Researcher: The target is a DUF7426 family protein from Micrococcales, possibly a single domain of it: MSDTFDLPVAGRTYTIASPPARVGLAQAAAFTIAAAKRKGTPPPPYAVDRYTARYGTGQHEMDQDALGDAWEAMQDDLTLPDLKRAAAAAHIWIVTGSERAALAVLGLDLEEGGSGPKASTTTDEAPTTPPPASTSGTTSPRPASTPR

The starting design is a 66-residue minibinder: QSIEEFKEKLESQDNAEEAFEVFMEFVDYVREELRNGRISEEERSDTIEKAVEIFLDIFQEDLRNQ

Co-folded model of the target and the binder:
Amino acid sequence: MSDTFDLPVAGRTYTIASPPARVGLAQAAAFTIAAAKRKGTPPPPYAVDRYTARYGTGQHEMDQDALGDAWEAMQDDLTLPDLKRAAAAAHIWIVTGSERAALAVLGLDLEEGGSGPKASTTTDEAPTTPPPASTSGTTSPRPASTPR
Amino acid sequence: QSIEEFKEKLESQDNAEEAFEVFMEFVDYVREELRNGRISEEERSDTIEKAVEIFLDIFQEDLRNQ
Repeated sequence: MSDTFDLPVAGRTYTIASPPARVGLAQAAAFTIAAAKRKGTPPPPYAVDRYTARYGTGQHEMDQDALGDAWEAMQDDLTLPDLKRAAAAAHIWIVTGSERAALAVLGLDLEEGGSGPKASTTTDEAPTTPPPASTSGTTSPRPASTPR
Repeated sequence: QSIEEFKEKLESQDNAEEAFEVFMEFVDYVREELRNGRISEEERSDTIEKAVEIFLDIFQEDLRNQ
């Protein structure tokens, strides 16, 4: 997963970036809380803490956080429904790391899912390369950014 | 797999990764239905729109409207 992702929306393309980890964790926590709410179970305290630390004061908006620097242009370029749909795709990309899921939220059907769709393929038989270390929790110490 | 079965399965997930897997399984199912000619492109698009609305309603809209 790269640090940026290109959102195709309404015939335009906007580049968003991974937010700071605190923001991404707060958005992932929103997913966890929503899942617990749907199941009728109490959400995990860690998720409540992360979410409310960022979004419980009203000083930040999840959509603006997800779209980052593209937010200003997108407000001028897109209808409100398209802006909301684009923000949803950005949330999904931030939380899951999946460009395929984000594009599916935009209504785009990706057949291959791998990077390098341009393989033109021919026959190169490039099955998706498994991403290096696809979520192997034990083999990599951590992908870590440095703590500051 | 129907849209109602998708909704029920999605509602039972504990976290974003599990929910993502359920959502993408449904997207893959609908893509296969299109590929096999059992639905039209318009039907695929409509079904994906409904699935997106369900997914987002479950996982984002309620929190934004608190």

What is the site like?

Modeller: It is mostly helical, with nonpolar target residues such as F31, I92, V95, A101 and V105 alongside charged R38, K39, R85 and R100. The structures and all effects on binding are predictions, presumably reasonable guesses, and none is measured.

Researcher: Each mutant is compared with the best design so far, the parent sequence. What about the binder substitutions E to L at position 49 and I to L at position 58?

Modeller: That mutant ranks lower. Both positions are in helix 3, but neither design docks convincingly, so contacts cannot explain it.

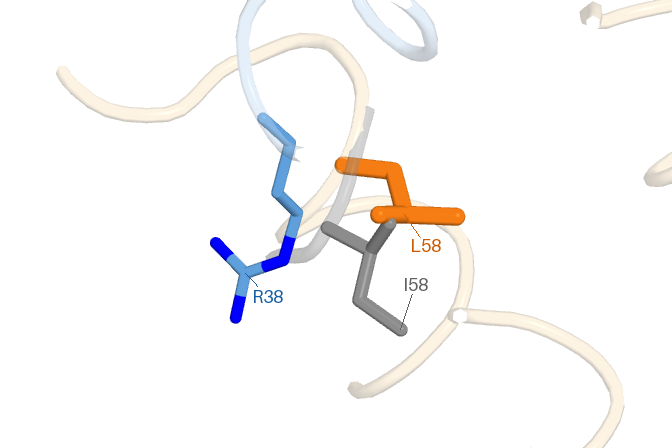
I to L at position 58 near target R38, with the old binder overlaid on the new pose, the old side chain gray, the new orange and the target blue. In every panel, a dashed line is a polar contact in that particular model; the text goes by what most predictions agree on, which may be fewer bonds.

Researcher: And L to K at position 63?

Modeller: It is inferior by the score. With this loop substitution, the binder still has no reliable placement to interpret.

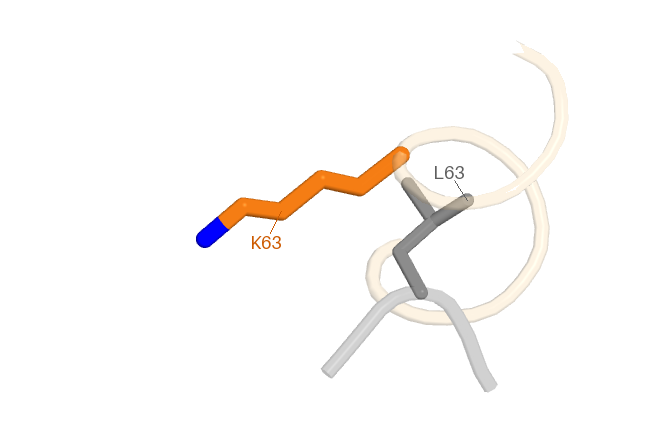
L to K at position 63, overlaid, with no target residue close enough to draw.

Researcher: What about F to I at position 20 with I to V at position 58?

Modeller: The pair ranks higher and becomes the parent sequence. A defined pose emerges, with I20 in helix 2 against target I92, T96 and A101, and V58 in helix 3 against target R38. Smaller side chains may let the helices settle, though neither substitution can take the credit alone.

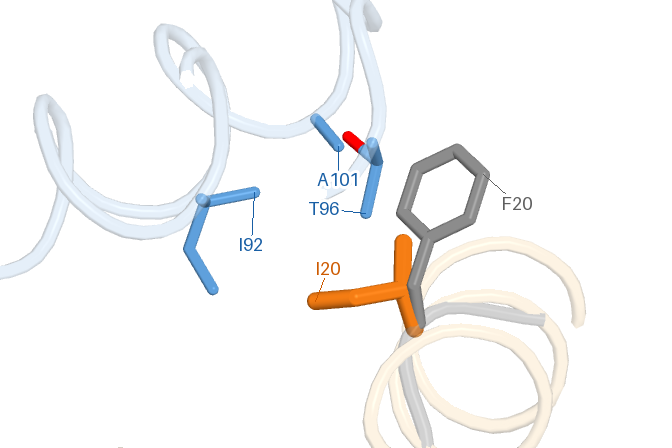
F to I at position 20, overlaid, with target I92, T96 and A101.

Researcher: How about S to A at position 12 and M to E at position 24?

Modeller: Together they are predicted to be damaging. Position 12 in helix 1 keeps its backbone hydrogen bond to target K39. In helix 2, M24 lies against target R100, A101 and A104, whereas E24 hydrogen-bonds to S98. The pose shifts, and binder I20 leaves target I92. Lost nonpolar packing is a plausible cause.

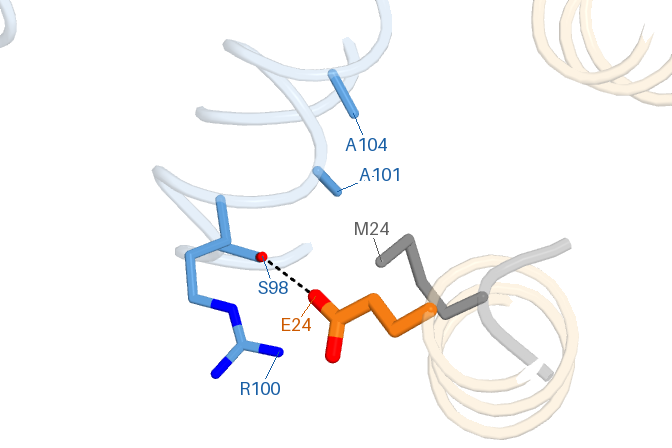
M to E at position 24, with target S98, R100, A101 and A104.

Researcher: And I to A at position 20?

Modeller: It is far superior by the score and is carried forward. Alanine keeps only the contact with target T96, but binder A19 now reaches target F31, and binder F23 and F55 reach A101. Some contacts disappear, including binder E49's salt bridge to target R85. Removing bulk seems to let the neighbours close in.

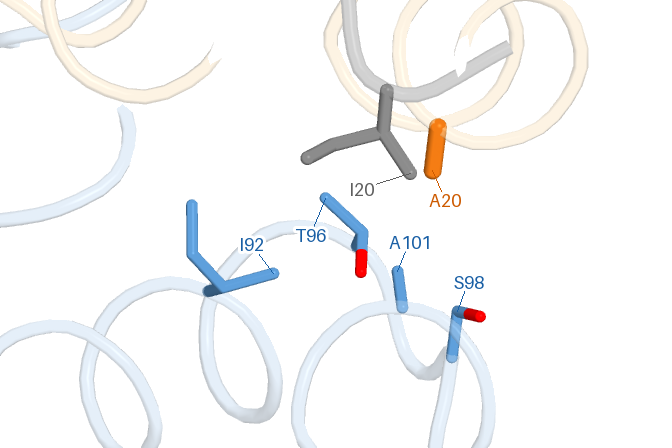
I to A at position 20, with target I92, T96, S98 and A101.

Researcher: What does F to Y at position 55 do?

Modeller: It ranks lower. This helix 3 ring still meets target I92 and V105 but loses A101, and binder L56 loses I92. The added hydroxyl probably fits poorly in such a nonpolar patch.

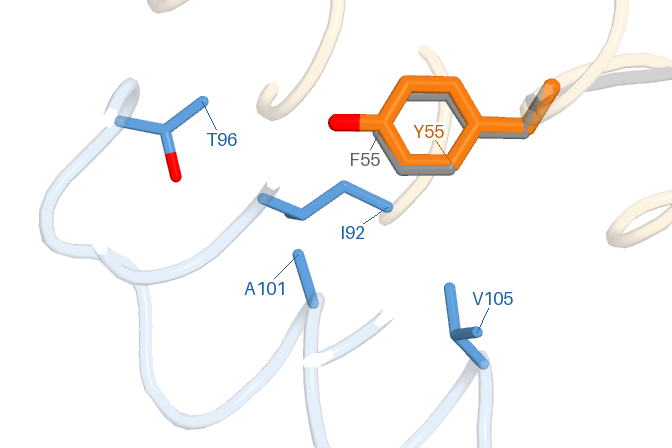
F to Y at position 55, overlaid, with target I92, T96, A101 and V105.

Researcher: And R to H at position 31 with L to D at position 56?

Modeller: The mutant is inferior by the score. In helix 2, H31 touches target E111 and removes a positive charge beside target R100. In helix 3, however, L56 rests on target A88, I92 and V105, while D56 only grazes A88 and V105. Putting charge on that patch may outweigh any relief, although the effects are not separated.

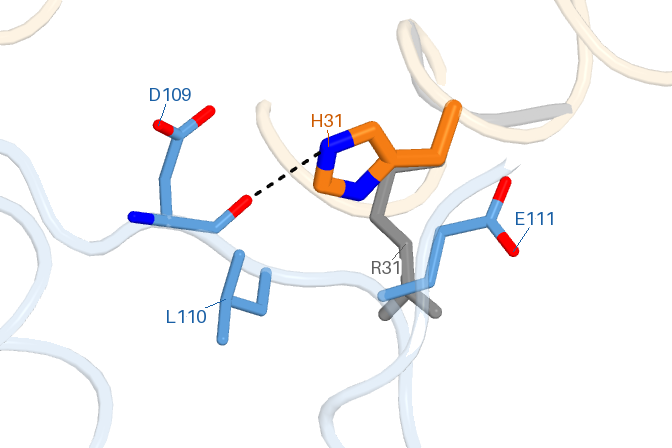
R to H at position 31, overlaid, with target D109, L110 and E111.

Researcher: How does Q to D at position 60 fare?

Modeller: It is predicted to be tolerated, ranking about level, so the parent sequence stays. Q60 in helix 3 has no consistent partner, while D60 touches target A34 and forms a salt bridge with K37. Binder L63 gains contacts too, but L56 loses target A88 and V58 loses target F31, perhaps cancelling the gains.

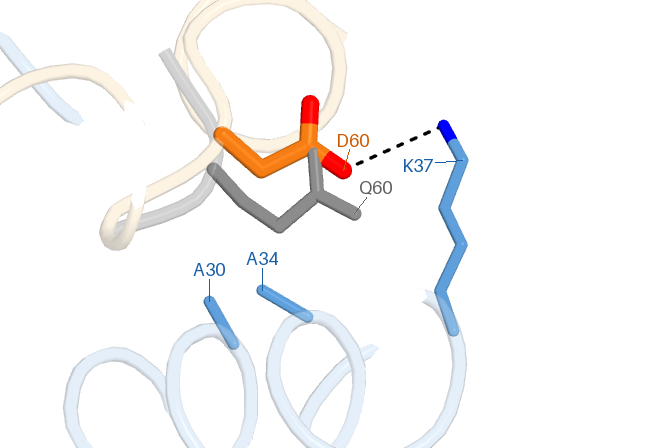
Q to D at position 60, with target A30, A34 and K37.

Researcher: What about A to P at position 16 and Q to L at position 60?

Modeller: The pair is predicted to be advantageous, and both are kept. P16 in helix 2 adds target V95 to alanine's contact with F31, and L60 gains target H91. Either or both may help by extending the packing.

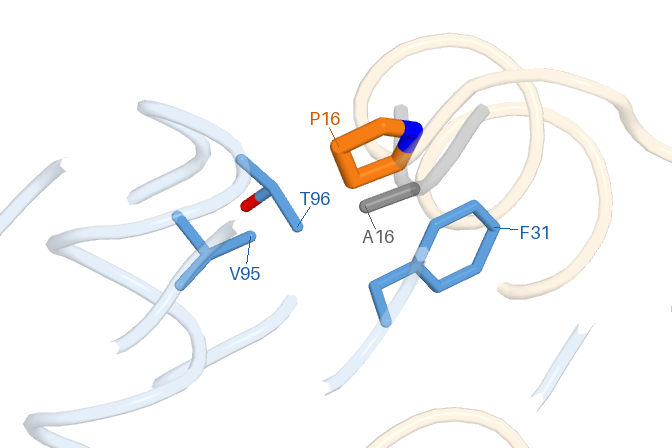
A to P at position 16, with target F31, V95 and T96.

Researcher: And F to Y at position 23 with S to A at position 45?

Modeller: This ranks lower. Y23 in helix 2 retains target A101 and A104 and adds a hydrogen bond to the A104 backbone. Position 45 in helix 3 has no lasting target contact either way. The contacts do not explain the drop.

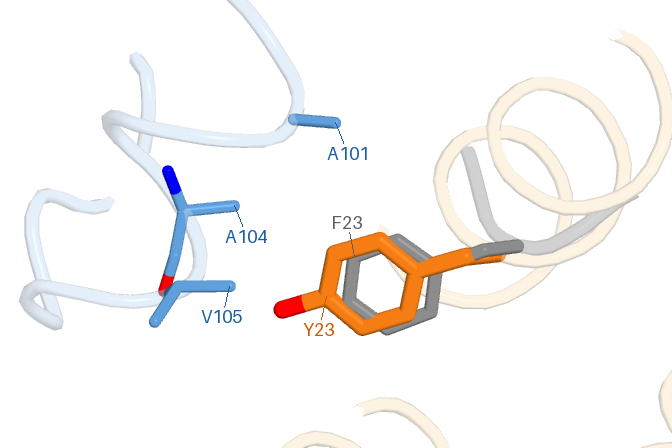
F to Y at position 23, with target A101, A104 and V105.

Researcher: What happens with E to G at position 61?

Modeller: It is superior by the score and joins the parent sequence. The loop glutamate has no regular partner, and glycine merely brushes target A34. Binder F59, however, gains a backbone-to-backbone hydrogen bond with target F31, though it loses H91 and binder V58 loses F31. Glycine's flexibility may permit that bond.

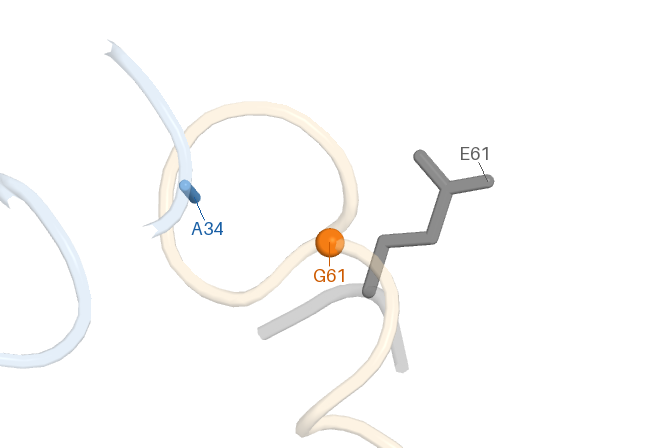
E to G at position 61, with target A34.

Researcher: And L to R at position 60?

Modeller: That is predicted to be damaging. Arginine keeps leucine's contact with target H91, hydrogen-bonds to it, touches A88 and forms a salt bridge with target D63. Yet binder F59 loses its backbone bond to F31, which may matter more.

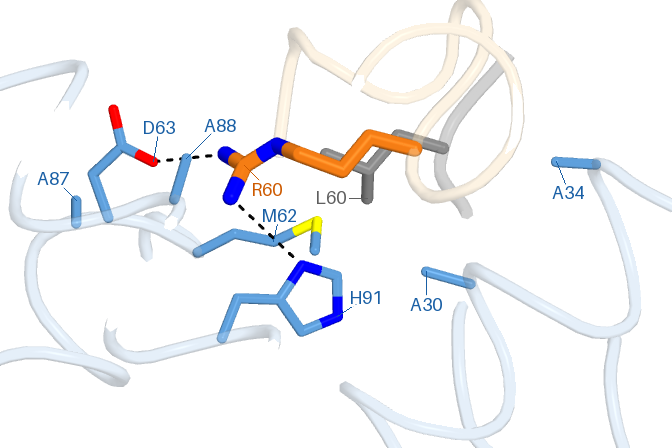
L to R at position 60, with target residues including D63, A88 and H91.

Researcher: How about F to Q at position 23?

Modeller: It ranks far lower. The ring covers target A101 and A104, whereas glutamine scarcely reaches A104. Binder F55 also loses A101, and F59 loses its backbone bond. These small target alanines appear to need a large nonpolar partner.

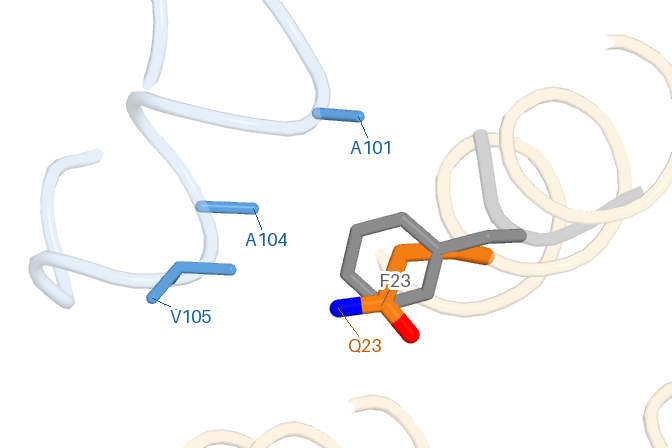
F to Q at position 23, with target A101, A104 and V105.

Researcher: And L to Q at position 56?

Modeller: By the score it is inferior. Glutamine holds target A88 but gives up I92 and V105, although binder F59 regains H91. As with aspartate, a polar group seems ill suited here.

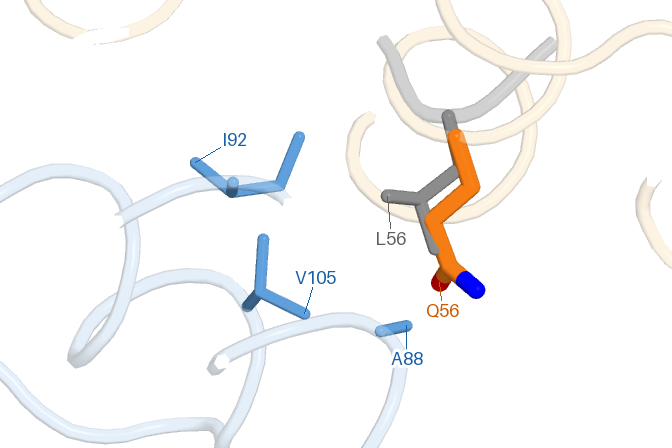
L to Q at position 56, with target A88, I92 and V105.

Researcher: What about E to K at position 11?

Modeller: The ranking is essentially unchanged, and the parent sequence stays. Either side chain in helix 1 leans on target R38, suggesting that charge matters little there. Elsewhere, binder D28 comes near the like-charged target D109.

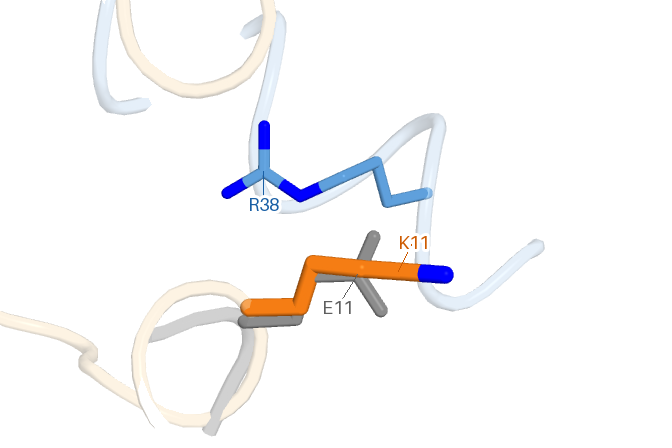
E to K at position 11, with target R38.

Researcher: And V to L at position 58 with L to F at position 60?

Modeller: The pair is predicted to be strongly damaging. L58 keeps the contacts with target R38 and adds F31, while F60 adds target M62 and A88 to H91. But binder A19 loses F31, and F59 loses its backbone bond. The extra bulk may push these neighbours away, though either substitution could be responsible.

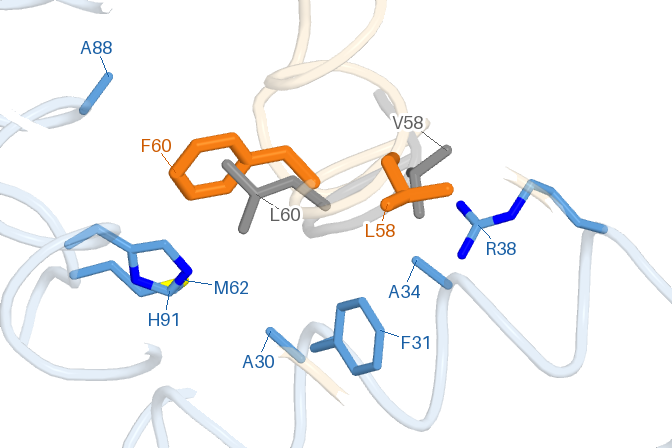
V to L at position 58 and L to F at position 60, with target residues including F31, R38, M62, A88 and H91.

Researcher: Which design is best overall?

Modeller: The one carrying P16, A20, V58, L60 and G61. It ranks far higher than the start and has a confidently predicted interface: QSIEEFKEKLESQDNPEEAAEVFMEFVDYVREELRNGRISEEERSDTIEKAVEIFLDVFLGDLRNQ

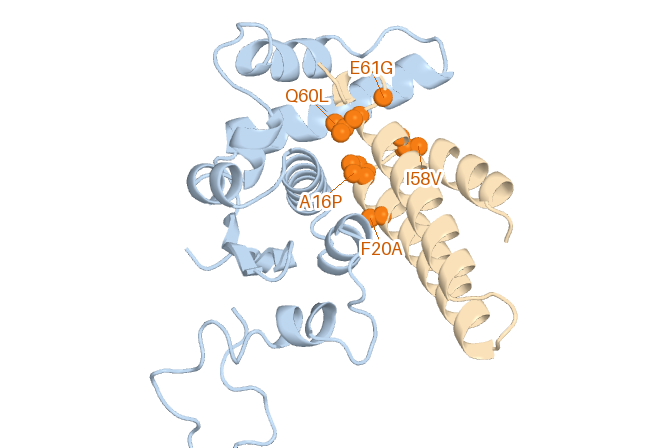
The final complex, with the target pale blue, the binder pale orange and side chains that differ from the start as orange spheres.

Researcher: What does this target want from a binder?

Modeller: The predictions favor a close-fitting nonpolar face on helices 2 and 3. Binder F23 and M24 cover target A101 and A104, F55 and L56 cover I92 and V105, and F59 meets target F31 through both ring and backbone. They also favor a small alanine at 20, glycine at 61, and P16 together with L60, while V58 sits against target R38. Binder D14, D28 and E49 form modelled salt bridges with target K39, R100 and R85, though their individual worth is untested.

The predictions disfavor polar replacements at 23 and 56, a hydroxyl at 55, extra bulk at 20, and enlarging 58 and 60 together. Added hydrogen bonds or salt bridges do not appear to pay when they cost existing packing or the backbone bond to target F31.